Designing a minibinder for a DUF922 zinc protease

An exposed β-strand poses a demanding chemical problem. A partner must line up with its backbone hydrogen bonds while fitting side chains among whatever greasy, polar and charged groups surround it. Here the strand belongs to a DUF922 domain-containing Zn-dependent protease from Flavobacteriaceae, and the partner is a 70-residue minibinder. All structures and binding outcomes here come from computer prediction, and none from an assay.

The target sequence: MESLKYFILYFFFASLATSTVIAQEEEAILWSPEYRLSWDDFKGAPPSIGSIAATTASGISYYFSSTETNGKMEVDFTVRTYFYPQKSWYKPEICNAVILSHEQLHFDIAEMFARKMRQQLAVTRFSSNIKAEVREIYEQINKELADFQRQYDRETDFSRYVAQQQAWNAAIKEELGY

The starting binder: MKRYHVVVDGFSQRRSLIFDKDLTPEQREALEKKGYKLYESESDIPDFDALLDEDDDDDESEEEFEVDEE

Predicted structure:
């Protein structure tokens, strides 16, 4: 009876298929309007420099699939914003609600640019060079995201200007509609 | 038929800062007990701009694969 060989082979294929999804092995939190971060989500080890109170690791991921049928290409896009608990950390001795709101806004700002990317993808006509064309959109979106994140940090002085932090919190909340 | 897939993940790290002048005495003592190095302002931190740039790396991965579909 060769049934055990087939079960083992099937198990390995299933494991290989799931291992090709990079987010499967590292915890990631999908952005949603209903979930706000808590300090329990910040699971990384803080560095020895005392002047960094907290760090948010977040970004935009995309997935697309294409299928050719009778010479026609069908394309499906998914763009998601993730927060990475193992790459994010805080110092409990000094962090507070204002600092948490600063870190939450880093995650929210990433979603603003994910929405921009979804809009750009929806209005773009792709060629057979779609992989490079999507990559170019993603790289431009990330450049704009990085510039906006730096502006946010400059204007709030990395959470230290509480009134500016509160103004930014209100503006981004209104933009995202949560 | 075959379905071709592309997955790209990326992130960057962004931070909150705090300086010695912003701490209560209790907070300063707690950080010093854990051995963190404290600075009074950003001008006192060696290589401050490089510290921010080093920690703001965009990291990304890309995967492509085919899946047979019915």
């Amino acid at each position: 009876m060769e049934s055990l060989k087939y079960f083992i082979l099937y198990f390995f294929f299933a494991s290989l298929a799931t291992s090709t999804v990079i987010a499967q092995e590292e915890e990631a939190i999908l952005w949603s309007p209903e979930y706000r971060l808590s300090w329990d989500d910040f699971k990384g080890a803080p560095p020895s420099i005392g002047s960094i109170a907290a760090t948010t690791a977040s970004g935009i991921s995309y997935y697309f699939s294409s299928t050719e049928t009778n010479g026609k290409m069908e394309v499906d896009f998914t763009v998601r914003t993730y927060f990475y608990p193992q790459k994010s950390w805080y110092k409990p001795e000094i962090c507070n609600a204002v600092i948490l709101s600063h870190e939450q806004l880093h995650f929210d700002i990433a979603e603003m640019f994910a929405r921009k990317m979804r809009q750009q993808l929806a209005v773009t006509r792709f060629s057979s060079n779609i992989k490079a064309e999507v990559r170019e959109i993603y790289e431009q979106i990330n450049k704009e995201l990085a510039d906006f994140q730096r502006q946010y940090d400059r204007e709030t002085d990395f959470s230290r200007y509480v009134a500016q932090q509160q103004a930014w919190n209100a503006a981004i909340k209104e933009e995202l509609g949560y | 038929m075959k379905r071709y897939h592309v997955v790209v993940d990326g992130f960057s790290q962004r931070r909150s800062l705090i300086f010695d002048k912003d701490l209560t005495p209790e907070q300063r003592e707690a950080l010093e007990k854990k051995g963190y190095k404290l600075y009074e302002s950003e001008s006192d931190i060696p290589d401050f701009d490089a510290l921010l740039d080093e920690d703001d790396d965009d990291d990304e991965s890309e995967e492509e694969f085919e899946v047979d579909e019915e």

The binder lays a long strand against target residues Ala53 to Ser66, with loops, helices and an acidic tail touching nearby surfaces. Each design below changes the running best and is compared with it.

1. V6N is predicted to strengthen binding. Like the valine it replaces in the binder's long strand, Asn6 pairs with the backbone of target Phe64 and packs against that residue. Contacts shift a little elsewhere, but none clearly explains the gain. This design becomes the running best.

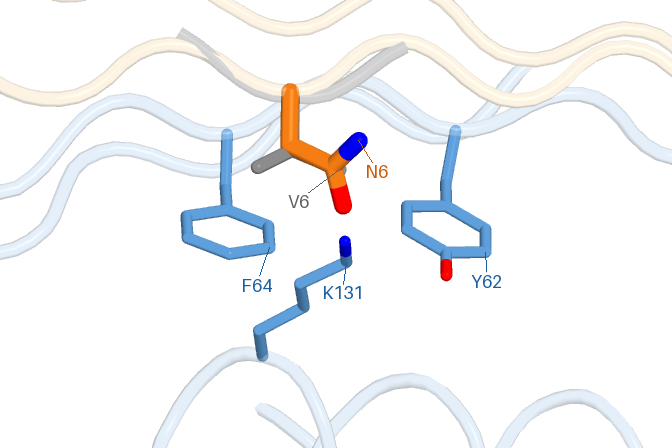
V6N near target Tyr62, Phe64 and Lys131, with the old side chain gray, the new one orange and target residues blue. In every panel, a dashed line is a polar contact in that particular model; only those that persist from model to model count as bonds in the text.

2. With V7I/Y39N, predicted affinity falls. Binder Ile7 rests on target Tyr63 as valine did. In a binder loop, Asn39 gives up the tyrosine's packing on target Gly50 for closer contact with target Ser51. Tail salt bridges also rearrange, and neither change can be singled out.

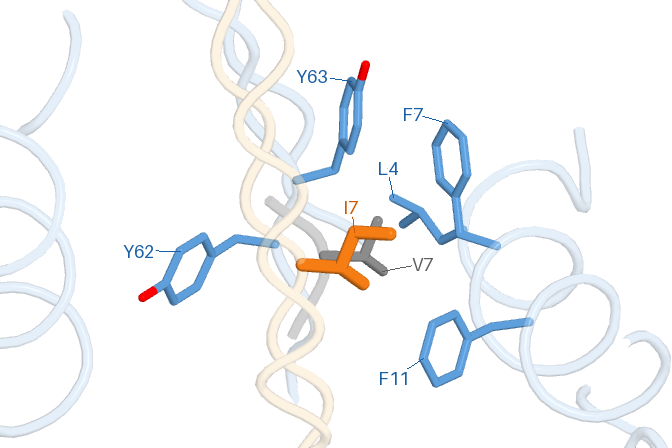
V7I beside target Tyr62 and Tyr63.

3. Q13H/F19I/D22P/Y39L is predicted to be severely damaging. The model cannot place this binder reliably, so its contacts are unknown. The changes remove Gln13's side-chain hydrogen bond to target Lys87, Asp22's salt bridge to target Arg160, and the aromatic rings at binder positions 19 and 39. Any of these could matter.

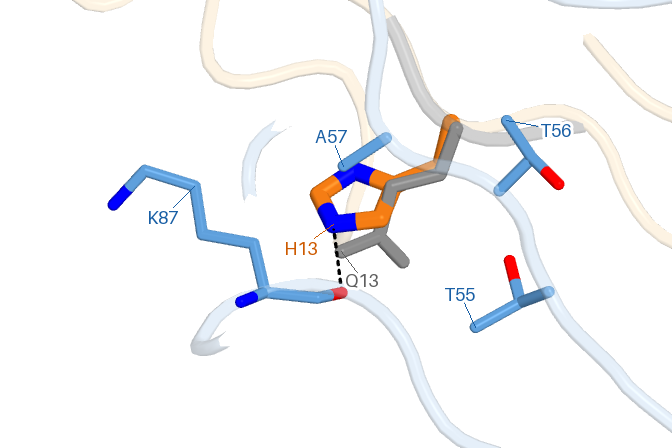
Q13H among target Thr55, Thr56, Ala57 and Lys87.

4. R14K is predicted to be tolerated, with essentially no change. Binder Lys14 keeps the arginine's strand pairing with target Thr56 and its packing on target His106 and Gln149. Escaping a close like-charge encounter with target Arg150 brings no evident benefit, so Arg14 stays.

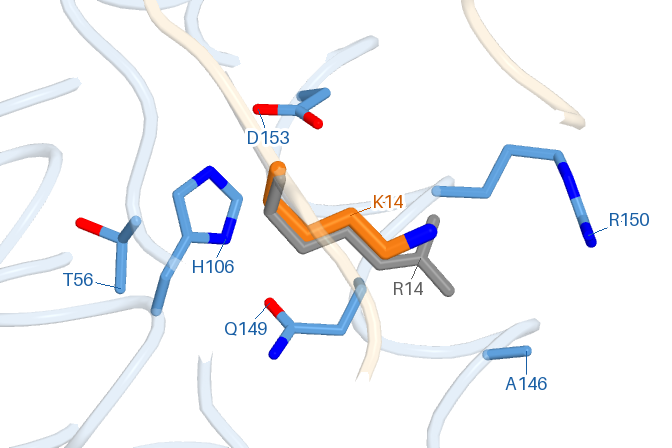
R14K near target Thr56, His106, Gln149 and Arg150.

5. F11W/R14K leaves predicted affinity about level. Binder Trp11 retains the phenylalanine's packing on target Tyr84 and Lys87 but loses Ala57 and Ser58, while Lys14 behaves as before. The site seems to accept a larger ring without rewarding it, and neither change is kept.

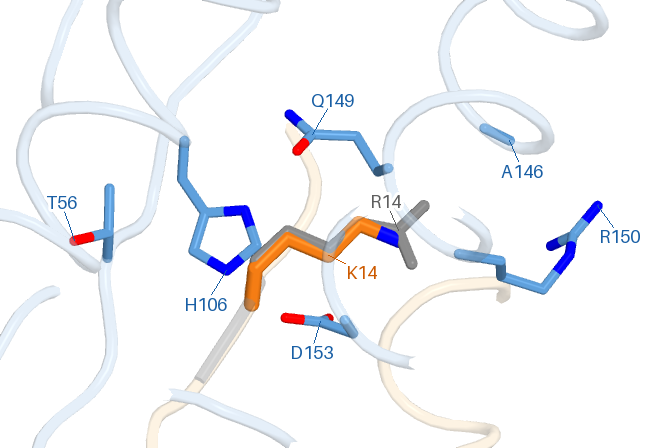
R14K, here accompanying F11W, near target His106, Gln149 and Arg150.

6. F11Y/R15P/D55F/E70D is expected to enhance affinity. Binder Tyr11 keeps the phenylalanine's contacts, and Pro15 packs on target Ile52 and Phe158 as arginine did. Phe55, in the binder's second helix, reaches that same hydrophobic pair, where aspartate had no lasting contact. Position 70 stays clear of the target. Burying more of the greasy patch is a plausible explanation, though this design cannot apportion credit. All four changes carry forward.

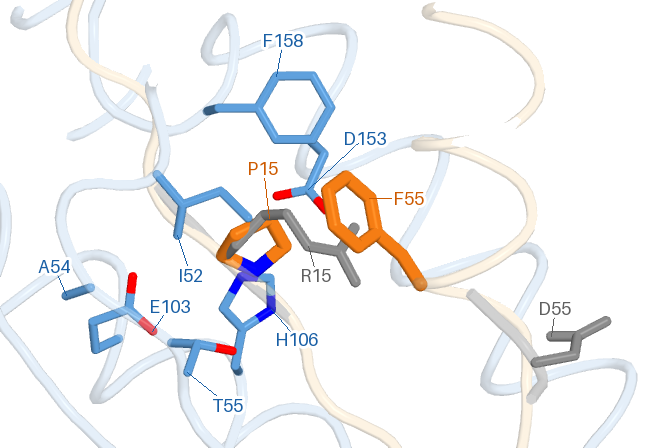
R15P and D55F around target Ile52, His106 and Phe158.

7. Q13K is predicted to weaken binding. Binder Lys13 still touches target Ala57, but the glutamine's hydrogen bond to the backbone of target Lys87 disappears. Replacing a well-placed neutral amide with a positive charge near another lysine probably accounts for the loss.

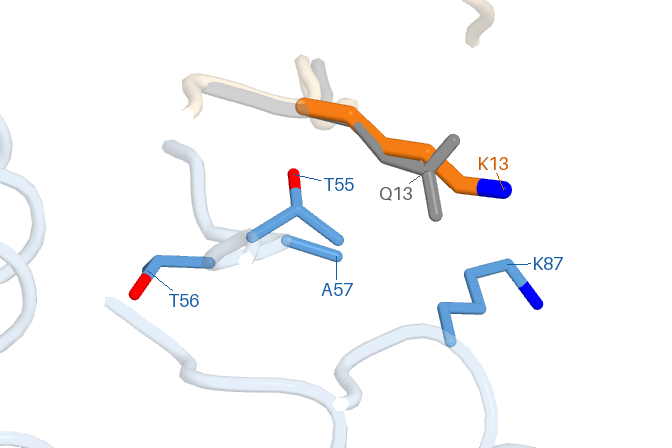
Q13K beside target Ala57 and Lys87.

8. Predicted affinity falls sharply with S16D/I18V/L31Q/E62A, and no trustworthy binding arrangement emerges. Binder Ser16 had hydrogen-bonded to target Glu103, so aspartate could bring like charges together. Binder Ile18 and Leu31 had packed on target Ile94, and Glu62 had formed salt bridges with target Lys131 and Arg135. The cause cannot be assigned.

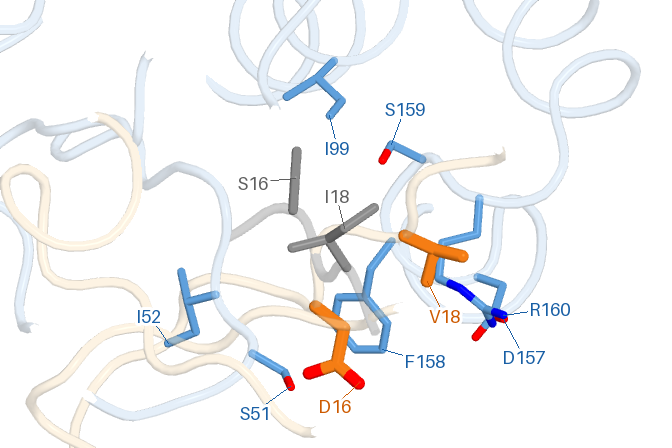
S16D and I18V, overlaid on the earlier design's pose, near target Ser51, Ile99 and Phe158.

9. I18F is expected to reduce affinity greatly. Just past the binder's long strand, Ile18 fits against target Ala53 and Ile94. Phenylalanine keeps those neighbors and spreads onto target Gly50, Ser51 and Ile52, yet hydrogen bonds to target Ser65 and Thr67 vanish at the strand's far end. The site may need isoleucine's particular shape for the whole strand to sit well.

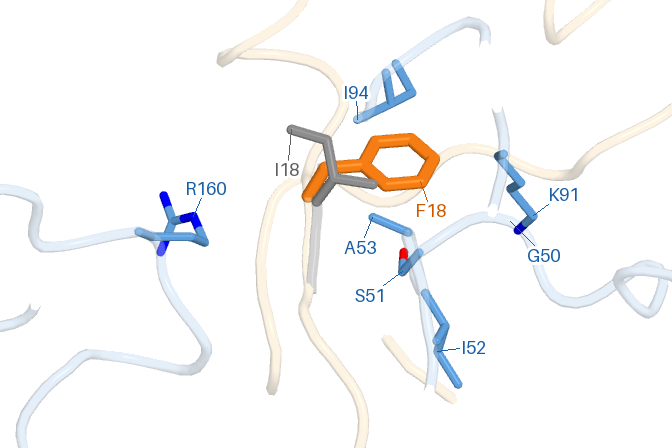
I18F among target Gly50, Ser51, Ile52, Ala53 and Ile94.

10. Q27E is predicted to be damaging. From the binder's first helix, either side chain packs on target Ile94. Glutamate, however, places a negative charge against this hydrophobic residue and near target Glu93, which probably makes the same contact more costly.

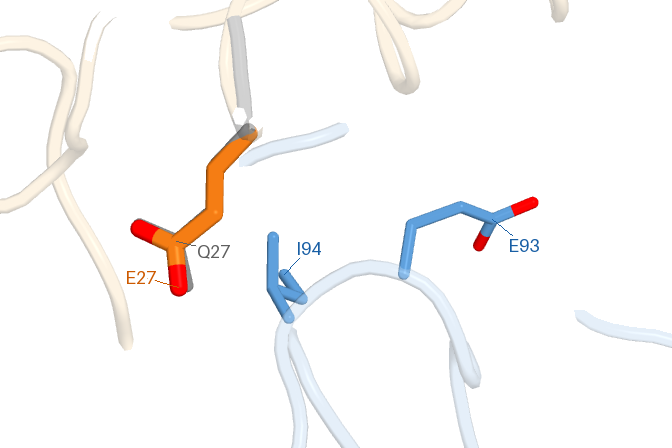
Q27E beside target Glu93 and Ile94.

11. For N6I/I18Q, predicted affinity falls. Binder Ile6 keeps the asparagine's contacts with target Phe64 and also reaches target Lys131. Binder Gln18 retains target Ile94 but trades Ala53 for Ile99. A polar amide may suit this hydrophobic spot poorly, although either change could be responsible.

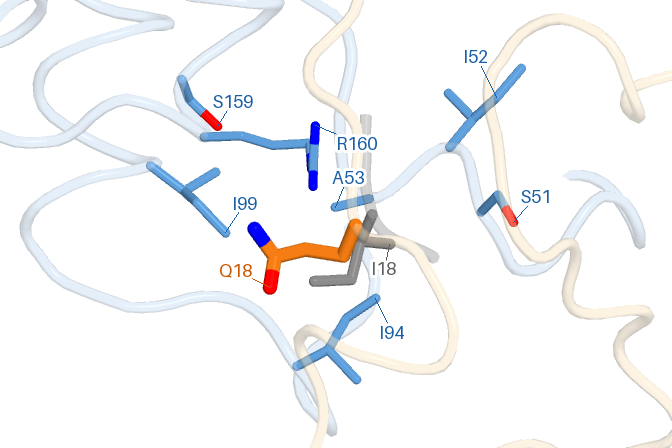
I18Q near target Ala53, Ile94 and Ile99.

12. Y36F/D58L is predicted to be advantageous. Binder Phe36 keeps the tyrosine's packing on the target loop at Pro47 and Ser48 and adds Pro46. Binder Leu58 settles against target Asn142, which aspartate only grazed. Both changes make a loop contact less polar, which may ease its burial, and they enter the running best together.

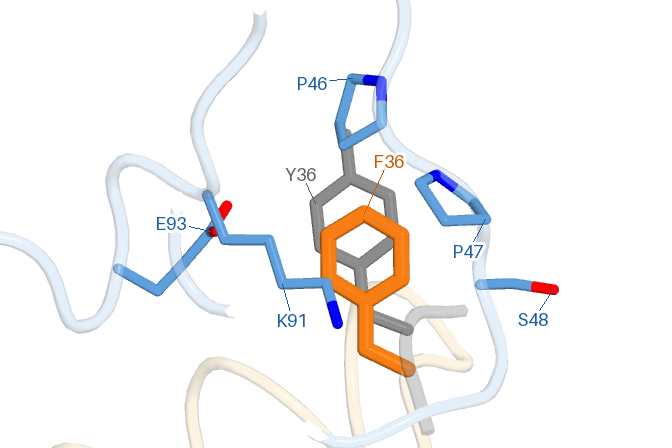
Y36F against target Pro46, Pro47 and Ser48.

13. S16Y is expected to reduce affinity. Binder Tyr16 preserves strand pairing with target Ala53 and Ala54 and gains packing on target Ile99, His102 and Phe158. It loses the serine's hydrogen bonding to target Glu103, however, and neighboring backbone bonds to target His102 and His106 go too. A small, neutral hydroxyl side chain seems to fit this polar cluster better.

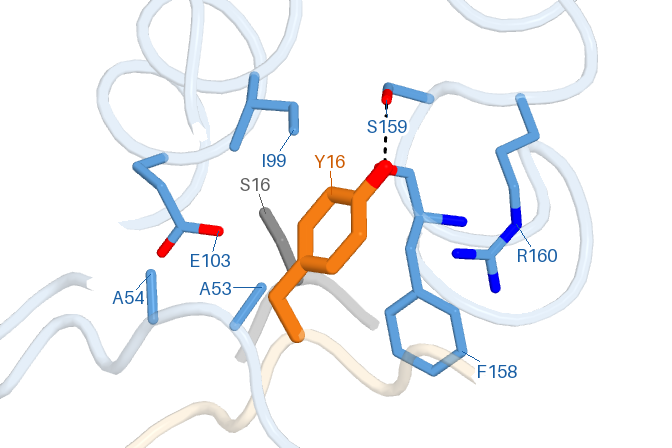
S16Y near target Ala53, Ala54, Ile99, Glu103 and Phe158.

14. R14L/I18E/E42R/F65L is predicted to weaken binding substantially. Binder Leu14 keeps the arginine's packing but loses backbone hydrogen bonds to target Thr55 and His106. Binder Glu18 loses target Ala53 and puts a charge against Ile94. At binder position 42, arginine turns repulsion from target Asp157 into a salt bridge but approaches target Arg160, while binder Leu65 newly touches target Leu16. Glu18 is a suspect, given that position's sensitivity, but it is not isolated.

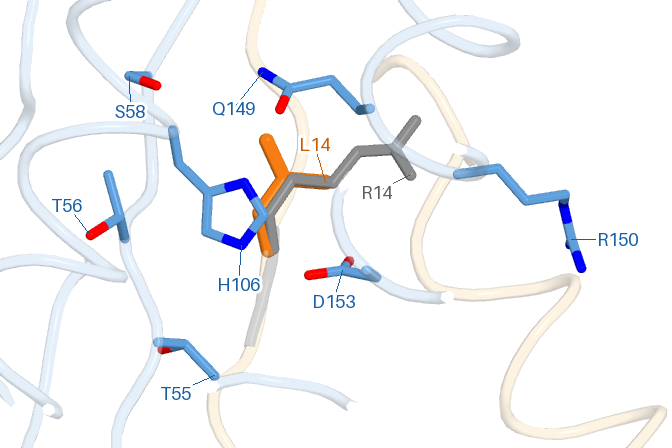
R14L near target Thr55, Thr56, His106 and Gln149.

15. Y11F is predicted to be tolerated, leaving affinity much the same. Either ring packs on target Ala57, Ser58, Tyr84 and Lys87. The hydroxyl appears dispensable, suggesting that the gain in design 6 comes from its other changes. Binder Tyr11 stays.

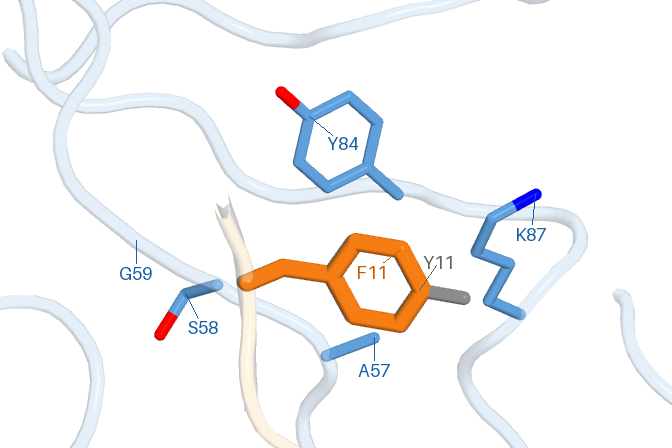
Y11F among target Ala57, Ser58, Tyr84 and Lys87.

16. N6D/F19L is predicted to be damaging. Binder Asp6 makes the same contacts with target Phe64 as asparagine, while binder Leu19 keeps the phenylalanine's packing on target Arg160 but loses Ser51. The new charge, the missing ring or both could be at fault.

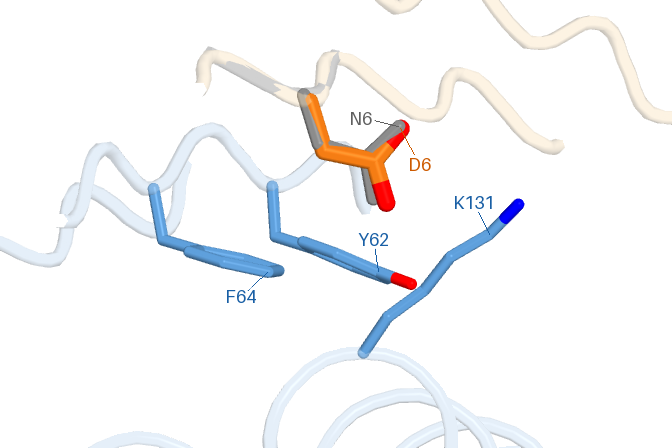
N6D near target Tyr62, Phe64 and Lys131.

17. With Y11D/K37Q/Y39H/E62L, predicted affinity drops steeply. Binder Asp11 gains a salt bridge to target Lys87 but loses the ring and its contact with target Ala57. Binder Gln37 keeps the lysine's backbone bonds, and His39 trades packing on target Gly50 for a hydrogen bond to Ser51. Binder Leu62 forfeits the salt bridges to target Lys131 and Arg135. These losses may add up, but their shares are unknown.

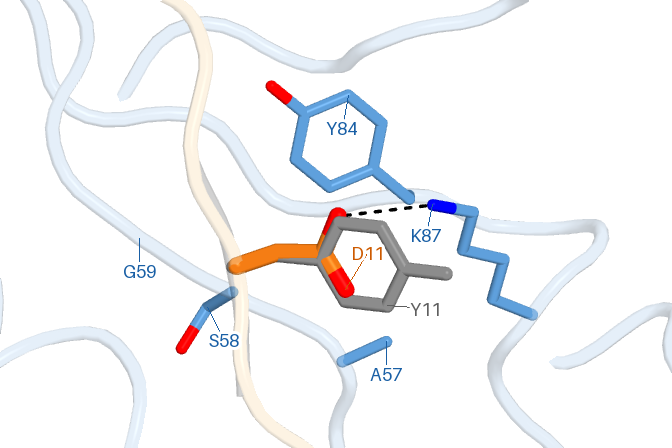
Y11D among target Ala57, Ser58, Tyr84 and Lys87.

18. N6Y is predicted to weaken binding. Binder Tyr6 keeps target Phe64, adds packing on Tyr62 and Lys131, and hydrogen-bonds to Arg135. Farther along the binder strand, Arg14 loses its backbone bonds to target Thr55 and His106. The ring may disturb the strand's fit, though the contacts do not explain why asparagine outdoes the other residues tried here.

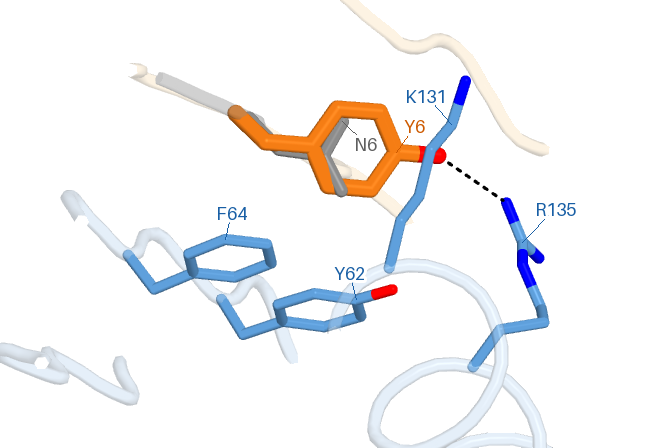
N6Y near target Tyr62, Phe64, Lys131 and Arg135.

Design 12 is the overall best, carrying V6N/F11Y/R15P/Y36F/D55F/D58L/E70D. Its interface is modelled with confidence, and it is predicted to bind far better than the starting binder.

Its sequence: MKRYHNVVDGYSQRPSLIFDKDLTPEQREALEKKGFKLYESESDIPDFDALLDEFDDLDESEEEFEVDED

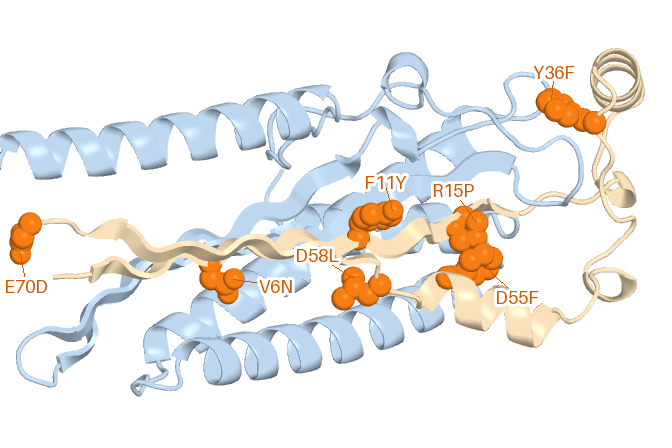
The final complex, with the target pale blue, the binder pale orange and side chains that differ from the start as orange spheres.

For this target, the predictions favor a long binder strand paired from target Ala53 to Ser66, with closely fitted side chains. These include asparagine at binder position 6, an aromatic ring at 11 against target Tyr84 and Lys87, and glutamine at 13 for the backbone of that lysine. Arginine or lysine serves at 14, serine at 16 faces target Glu103, and isoleucine at 18 fits against target Ala53 and Ile94.

Around the strand, the predictions favor hydrophobic coverage, with binder Pro15 and Phe55 on target Ile52 and Phe158, Phe36 on the target's proline loop, and Leu58 on target Asn142, although these were only tested in combinations. The best design also keeps tail glutamates paired with target Lys131 and Arg135. The predictions argue against bulky rings at binder positions 6, 16 and 18, even when they add contacts, and against a positive charge at 13 or a negative one at 27.